Client: How can a small protein grip a surface that mixes exposed nonpolar patches with charged side chains that favor water? The target is a Rieske domain-containing protein from Sphingobacteriaceae, and the binder has 93 residues.

Target: MKPRQFKTKSFLWKICPLLIFIVCGCGKDYYGIPEVVVNQTFSTTQYHELEVAGGYAVSETGGVAGIIVYNTGSGYVAYDRCSTVNPEKKCAVNVDDTGIILVDPCSGAKYDIRSGMPSKAPAERPLKPYQVRRDGNLIRVIN

Starting binder: DYYKNYEEVNGDVVIGPDKYVYLFEIDKDLYEALFEFFKKKGYSKSEEDDELIKKILDDLKKEYGEDNVKLDMAFVRKSGDEYKLILLVLIRQ

The predicted pose of the binder on its target:
């Protein structure tokens, strides 16, 4: 049961390939958005709006194209700002006037900030999500 | 739908079936009052307990029918010198 070229005999060896690591696709990507380390903190005393539903904070750094954190009213969600349309261009999505739609200014693609799901062509795939933990006044975005 | 109609007039985006976004321009004092109201609400208060929000929803219910209107989300937003109240409303037609 070996992914890569298995030869029975090399079972001994394949077990070697960090097999597991063999993970050619493991750290691969998210619809063409590369995996990078994310460990970023947002203070609700600095980003006051994060204390209420509909509030958000934007960082132009972190992740592939920056990070958005959003208060859904029942918790927090966070995404990489990198559009899933032509992700190699690393075009960053922005929040529109409604406060609930994210727009890729390069392609016109749109996403629902509450779920990251595409809401307008050419977007077809959700924004890359990150995990969020809250510790007092600190909201941590991690992967 | 307010956002849906807005987007459809521009030919663009739906939030989802039966979901409408209403944007209201408000002044800074009302923004701050609503912000504190919503911040406090994290302890189980209904968003419909706000007098303005309740009035808006009652008007929508008169137009579309009491059982056809439900508030999904309410929040306030500041952008530069502009302050807005946003309501995401489910309206069944």

Consultant: It has to cover those patches while accommodating the charges. All structures and binding outcomes here come from computation, not measurement. Each variant is compared with the current lead, initially the starting binder.

Client: Are p.Val13Ala, p.Phe75Leu and p.Lys78Glu together expected to increase affinity? On the binder's strands, Val13 grazes target Ser119, Phe75 covers target Gly54, Gly99 and Ile100, and Lys78 brushes target Glu49.

Consultant: No; a large decrease is expected. No reliable binding arrangement emerges, and the three effects cannot be separated here.

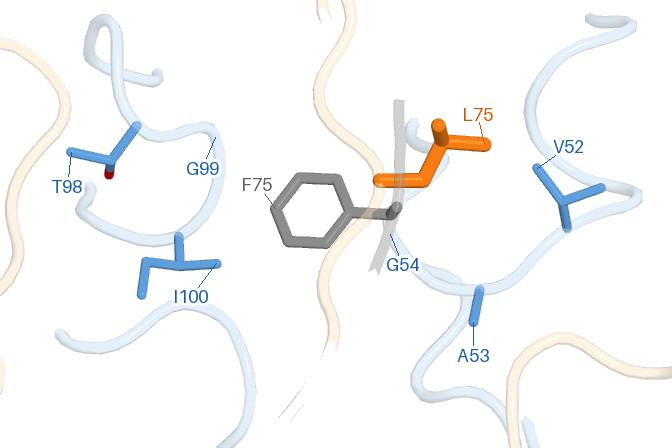
The p.Phe75Leu replacement overlaid on the earlier pose near Gly54, Gly99 and Ile100, with the old side chain gray, the new one orange and target residues blue. Only one of the repeated predictions is pictured each time, with dashes for its possible hydrogen bonds; the discussion ignores those that don't recur across predictions.

Client: What is the expected affinity change for p.Lys39Asn? This lysine, in the first helix, forms a salt bridge with target Glu51 and rests against target Val52.

Consultant: A large decrease, with no dependable pose. Short, polar asparagine probably supplies neither lysine's charge pairing nor its hydrocarbon contact.

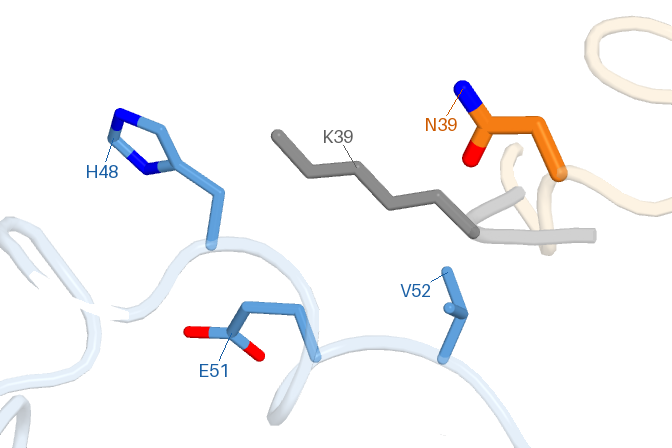
The p.Lys39Asn replacement beside target His48, Glu51 and Val52.

Client: Is binding preserved, improved or reduced following p.Phe75Leu alone, removing the ring from the target's glycines and Ile100?

Consultant: Sharply reduced, by prediction, with no convincing complex. Glycines leave backbone exposed, which a flat ring probably covers better than a branched chain.

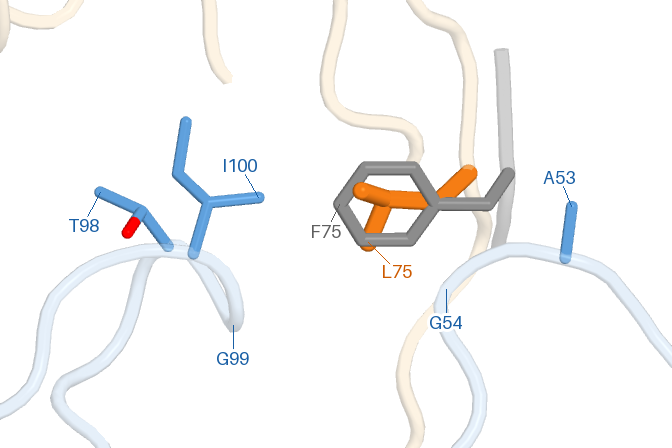
The p.Phe75Leu replacement near target Gly54, Gly99 and Ile100.

Client: Is p.Phe75Val, on that same patch, expected to increase affinity?

Consultant: No; a decrease is expected. Valine keeps only the Gly54 contact. The binder shifts, gaining a backbone hydrogen bond from Lys78 to target Glu49, but Met73 leaves target Ala53 and Arg77 loses its hydrogen bond to target Tyr56. Lost coverage seems responsible, though the contacts don't explain why valine fares less badly than leucine.

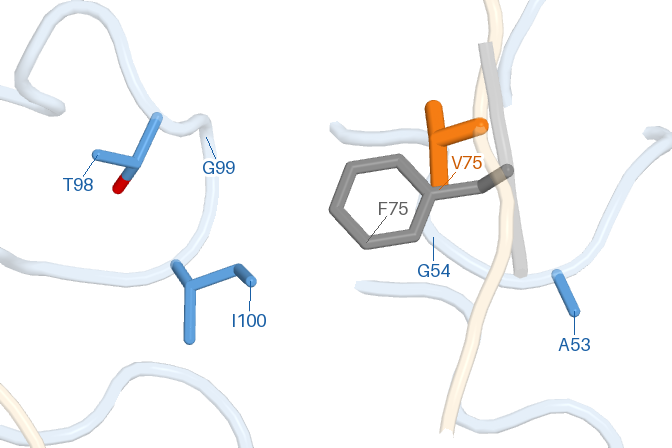
The p.Phe75Val replacement near target Gly54, Gly99 and Ile100.

Client: What change is expected for p.Asp72Gln? This strand aspartate forms a salt bridge with target Arg114.

Consultant: A large decrease, without a trustworthy pose. Neutral glutamine can hydrogen-bond, but probably cannot substitute for the charge pair.

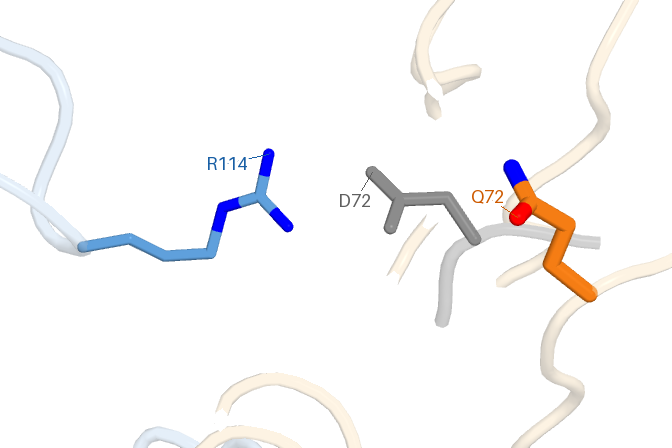
The p.Asp72Gln replacement overlaid on the earlier pose beside target Arg114.

Client: How does binding fare following p.Leu23Ile, p.Ala33Glu and p.Asp72Pro? Strand residue Leu23 touches target Thr98, helical Ala33 has no lasting contact, and Asp72 pairs with target Arg114.

Consultant: It is predicted to be reduced. Ile23 still meets Thr98, now joined by binder Ile86, while Glu33 and Pro72 make no stable contact. The missing salt bridge is a plausible cause, but is not isolated.

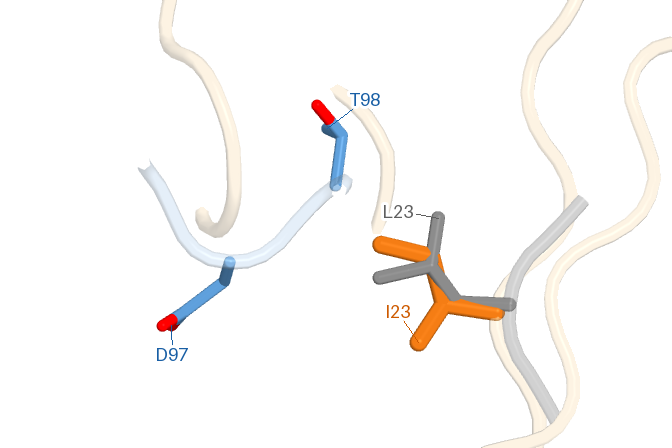
The p.Leu23Ile replacement beside target Asp97 and Thr98.

Client: Is p.Phe35Leu expected to increase affinity? This helical ring lies against target His48, Glu49 and Val52.

Consultant: No; a large decrease is expected, and no credible pose remains. Leucine is presumably not broad enough to span that surface.

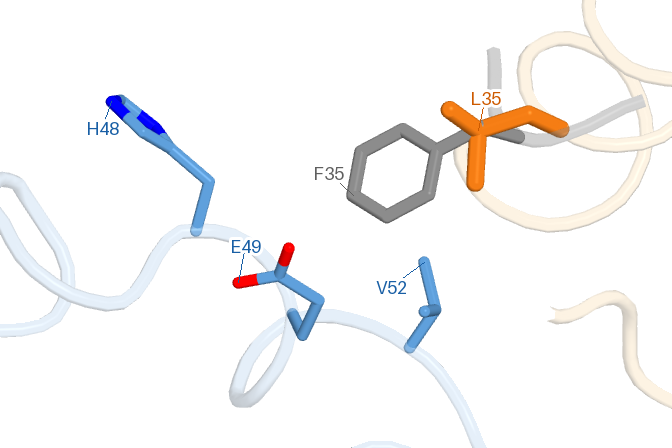
The p.Phe35Leu replacement facing target His48, Glu49 and Val52.

Client: What change is expected for p.Lys39Leu, replacing the lysine that pairs with target Glu51 and touches Val52?

Consultant: An increase, making this the current lead. Leucine packs against both residues, the pose adjusts, and binder Ile86 reaches target Thr98. Taken with asparagine's result, this suggests nonpolar contact matters more here than charge.

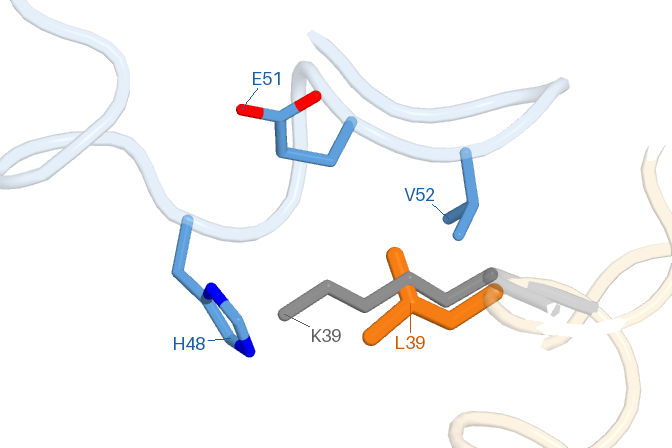
The p.Lys39Leu replacement beside target Glu51 and Val52.

Client: Is binding preserved, improved or reduced following p.Val14Ser, p.Phe75Gln and p.Leu88Ile? Val14 shares a backbone hydrogen bond with target Ser119, Phe75 covers the glycine patch, and Leu88, on another strand, contacts target Ile100.

Consultant: Greatly reduced in the prediction, with no reliable placement. Losing the ring fits the earlier results, although the other replacements may contribute.

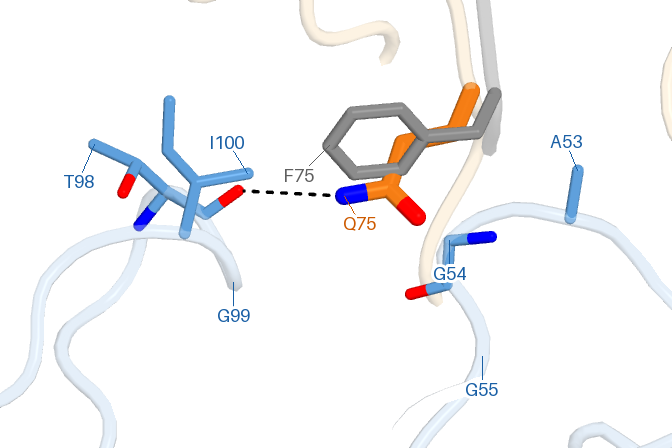
The p.Phe75Gln replacement near target Gly54, Gly99 and Ile100.

Client: Is p.Asp12Pro expected to increase affinity? This loop aspartate initially paired with target Lys110 and Lys120, but only skims Lys120 in the current lead.

Consultant: Yes, an increase is expected, and this becomes the current lead. Proline has no lasting target contact, but the pose shifts and binder Val13 settles against target Thr98. A stiffer loop may help position the adjoining strand.

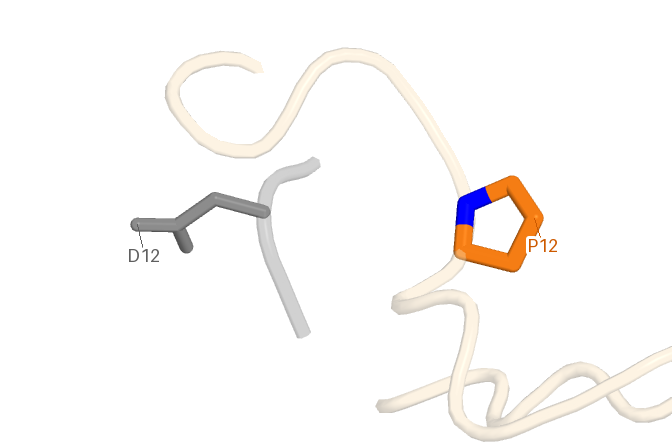
The p.Asp12Pro replacement, with the old binder overlaid on the new pose and no target residue close enough to draw.

Client: What change is expected for p.Leu23Val? Leu23 now leans on target Asp97.

Consultant: A decrease. Valine only grazes target Thr98, so it may be too short to fill this space.

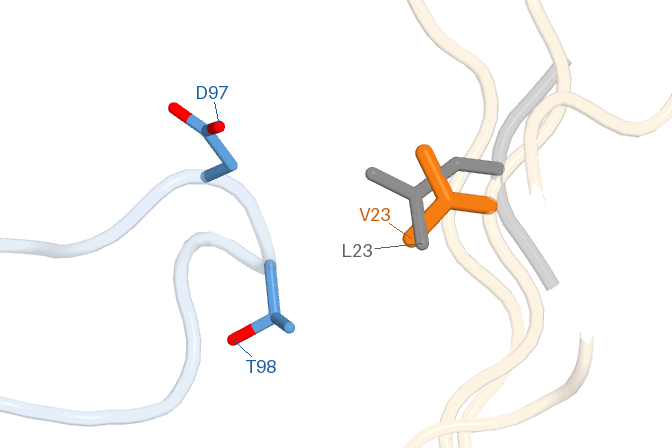
The p.Leu23Val replacement near target Asp97 and Thr98.

Client: How does binding fare following p.Ile15Val? This strand isoleucine contacts target Ile101.

Consultant: It is predicted to be roughly preserved, and the current lead stays. Valine still reaches Ile101, so the extra carbon seems dispensable. Binder Tyr31 and the Lys78 backbone gain hydrogen bonds to target Glu49, while Arg77 trades packing on target Gly99 for Tyr56.

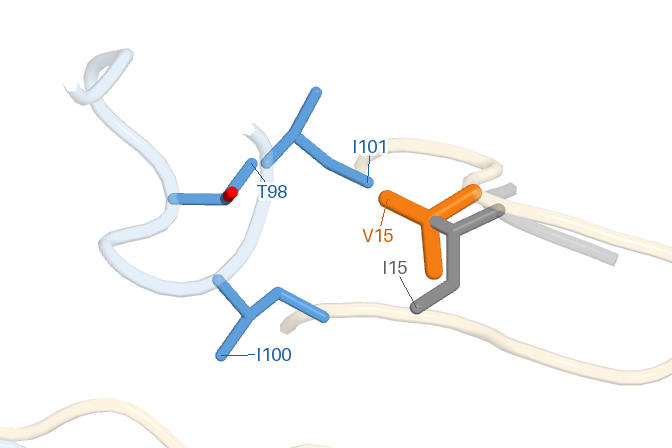
The p.Ile15Val replacement near target Thr98, Ile100 and Ile101.

Client: Are p.Ile15Val, p.Leu23Ile and p.Ile86Leu together expected to increase affinity? The existing strand residues touch target Ile101, Asp97 and Thr98, respectively.

Consultant: Yes, an increase is expected, and all three enter the current lead. Val15 contacts both Thr98 and Ile101, Ile23 lightly touches Asp97 and Thr98, and Leu86 stays against Thr98. The same hydrogen bonds to target Glu49 appear. Since p.Ile15Val alone changes little, a better joint fit around Thr98 is plausible.

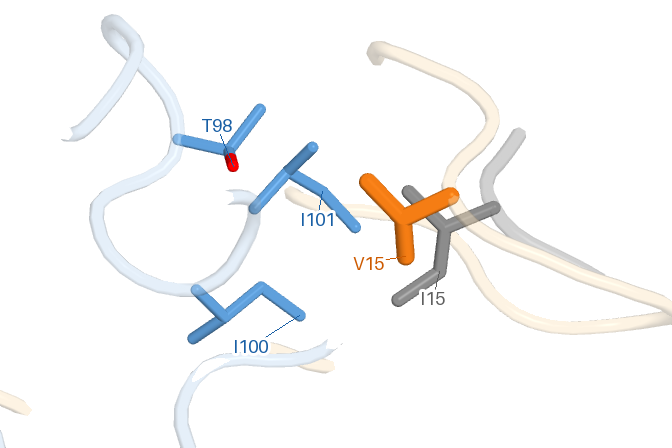
The p.Ile15Val replacement, within the combined variant, near target Thr98 and Ile101.

Client: What change is expected for p.Lys19Glu? This strand lysine sits near target Arg114, another positive charge.

Consultant: A large decrease, with no dependable pose. The contacts don't explain it, since reversing the charge should relieve repulsion. Glutamate might instead disturb binder Asp72, which pairs with that arginine.

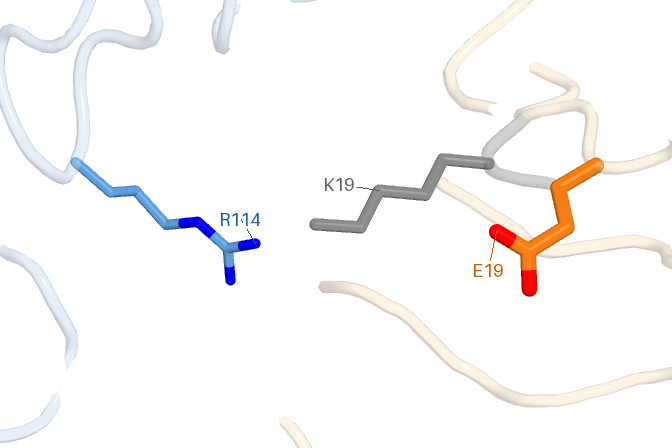
The p.Lys19Glu replacement overlaid on the earlier pose beside target Arg114.

Client: Is binding preserved, improved or reduced following p.Asp50Asn, at a loop position with no persistent target contact?

Consultant: Essentially preserved, by prediction. Asparagine also stays clear of the target, which probably explains the tolerance. The current lead is unchanged.

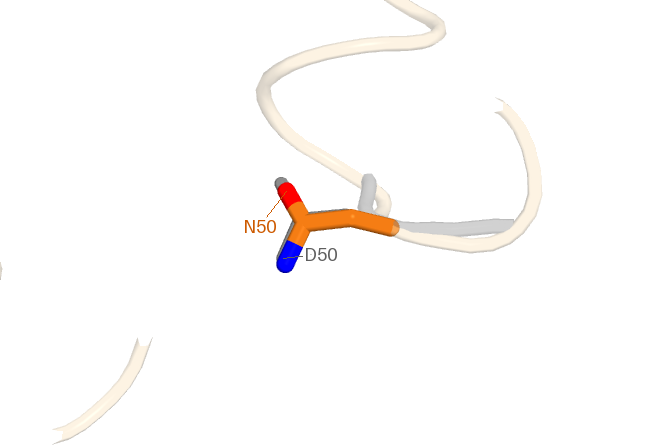
The p.Asp50Asn replacement, with no target residue close enough to draw.

Client: Is p.Val15His expected to increase affinity? Val15 nestles against target Thr98 and Ile101.

Consultant: No; a large decrease is expected. Histidine touches target Ile100 and Ile101 and hydrogen-bonds to target Asp112, but leaves Thr98 as the pose shifts. A bulky polar ring probably disrupts a fit that accepts valine or isoleucine.

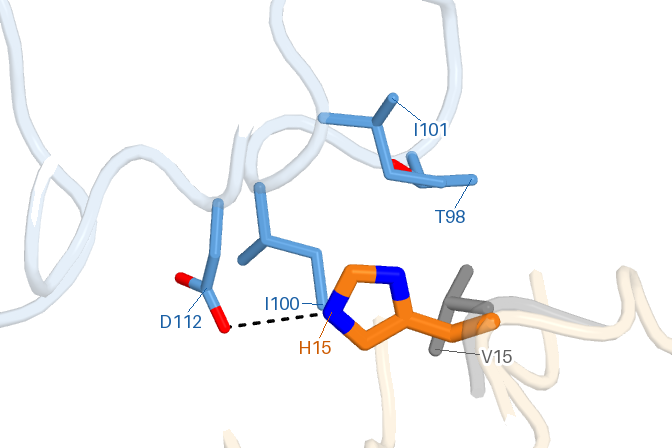
The p.Val15His replacement among target Thr98, Ile100, Ile101 and Asp112.

Client: What change is expected for p.Pro12Ala, p.Ile23Leu and p.Leu86Thr? Pro12 has no stable contact, Ile23 brushes target Asp97 and Thr98, and Leu86 presses against Thr98.

Consultant: A large decrease. Ala12 and Leu23 behave like their predecessors in contacts, but Thr86 scarcely reaches Thr98, and binder Val15 loses target Thr98 and Ile101. The nonpolar cluster appears to loosen, though no single replacement can be blamed.

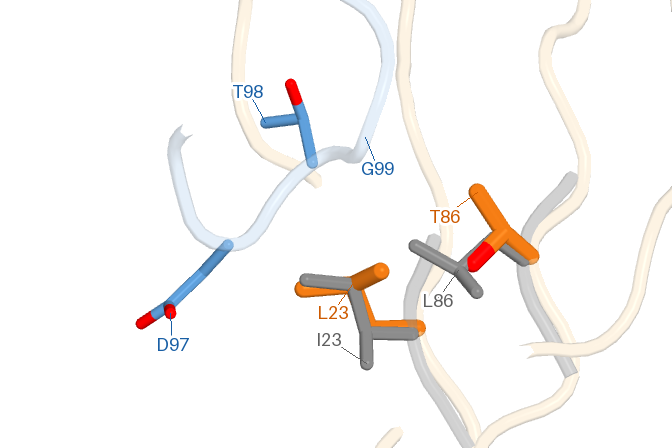
The p.Leu86Thr and p.Ile23Leu replacements near target Asp97, Thr98 and Gly99.

Client: Which design comes out best?

Consultant: The one carrying p.Asp12Pro, p.Ile15Val, p.Leu23Ile, p.Lys39Leu and p.Ile86Leu. It is predicted to bind far better than the starting binder, with a confidently modelled interface.

Final binder: DYYKNYEEVNGPVVVGPDKYVYIFEIDKDLYEALFEFFLKKGYSKSEEDDELIKKILDDLKKEYGEDNVKLDMAFVRKSGDEYKLLLLVLIRQ

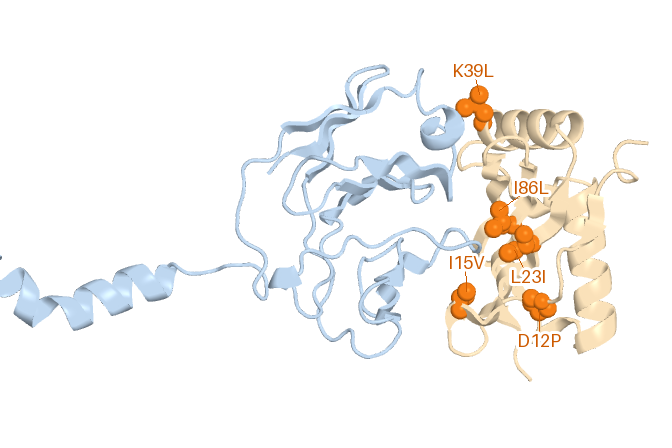
The final complex, with the target pale blue, the binder pale orange and side chains that differ from the start as orange spheres.

Client: What does this target want from a binder?

Consultant: The predictions favor two aromatic anchors: binder Phe35 against target His48, Glu49 and Val52, and Phe75 over target Gly54, Gly99 and Ile100. They favor leucine at binder position 39 beside target Val52, and aliphatic residues at 13, 15, 21, 23 and 86 around target Thr98, with proline in the loop at 12. Binder Asp72 is best kept opposite target Arg114, and Lys19 retained despite its like charge.

They disfavor shrinking either ring, neutralizing position 72, or introducing asparagine at 39, histidine at 15, valine at 23 or glutamate at 19. Close nonpolar fit generally appears to count for more here than an extra hydrogen bond.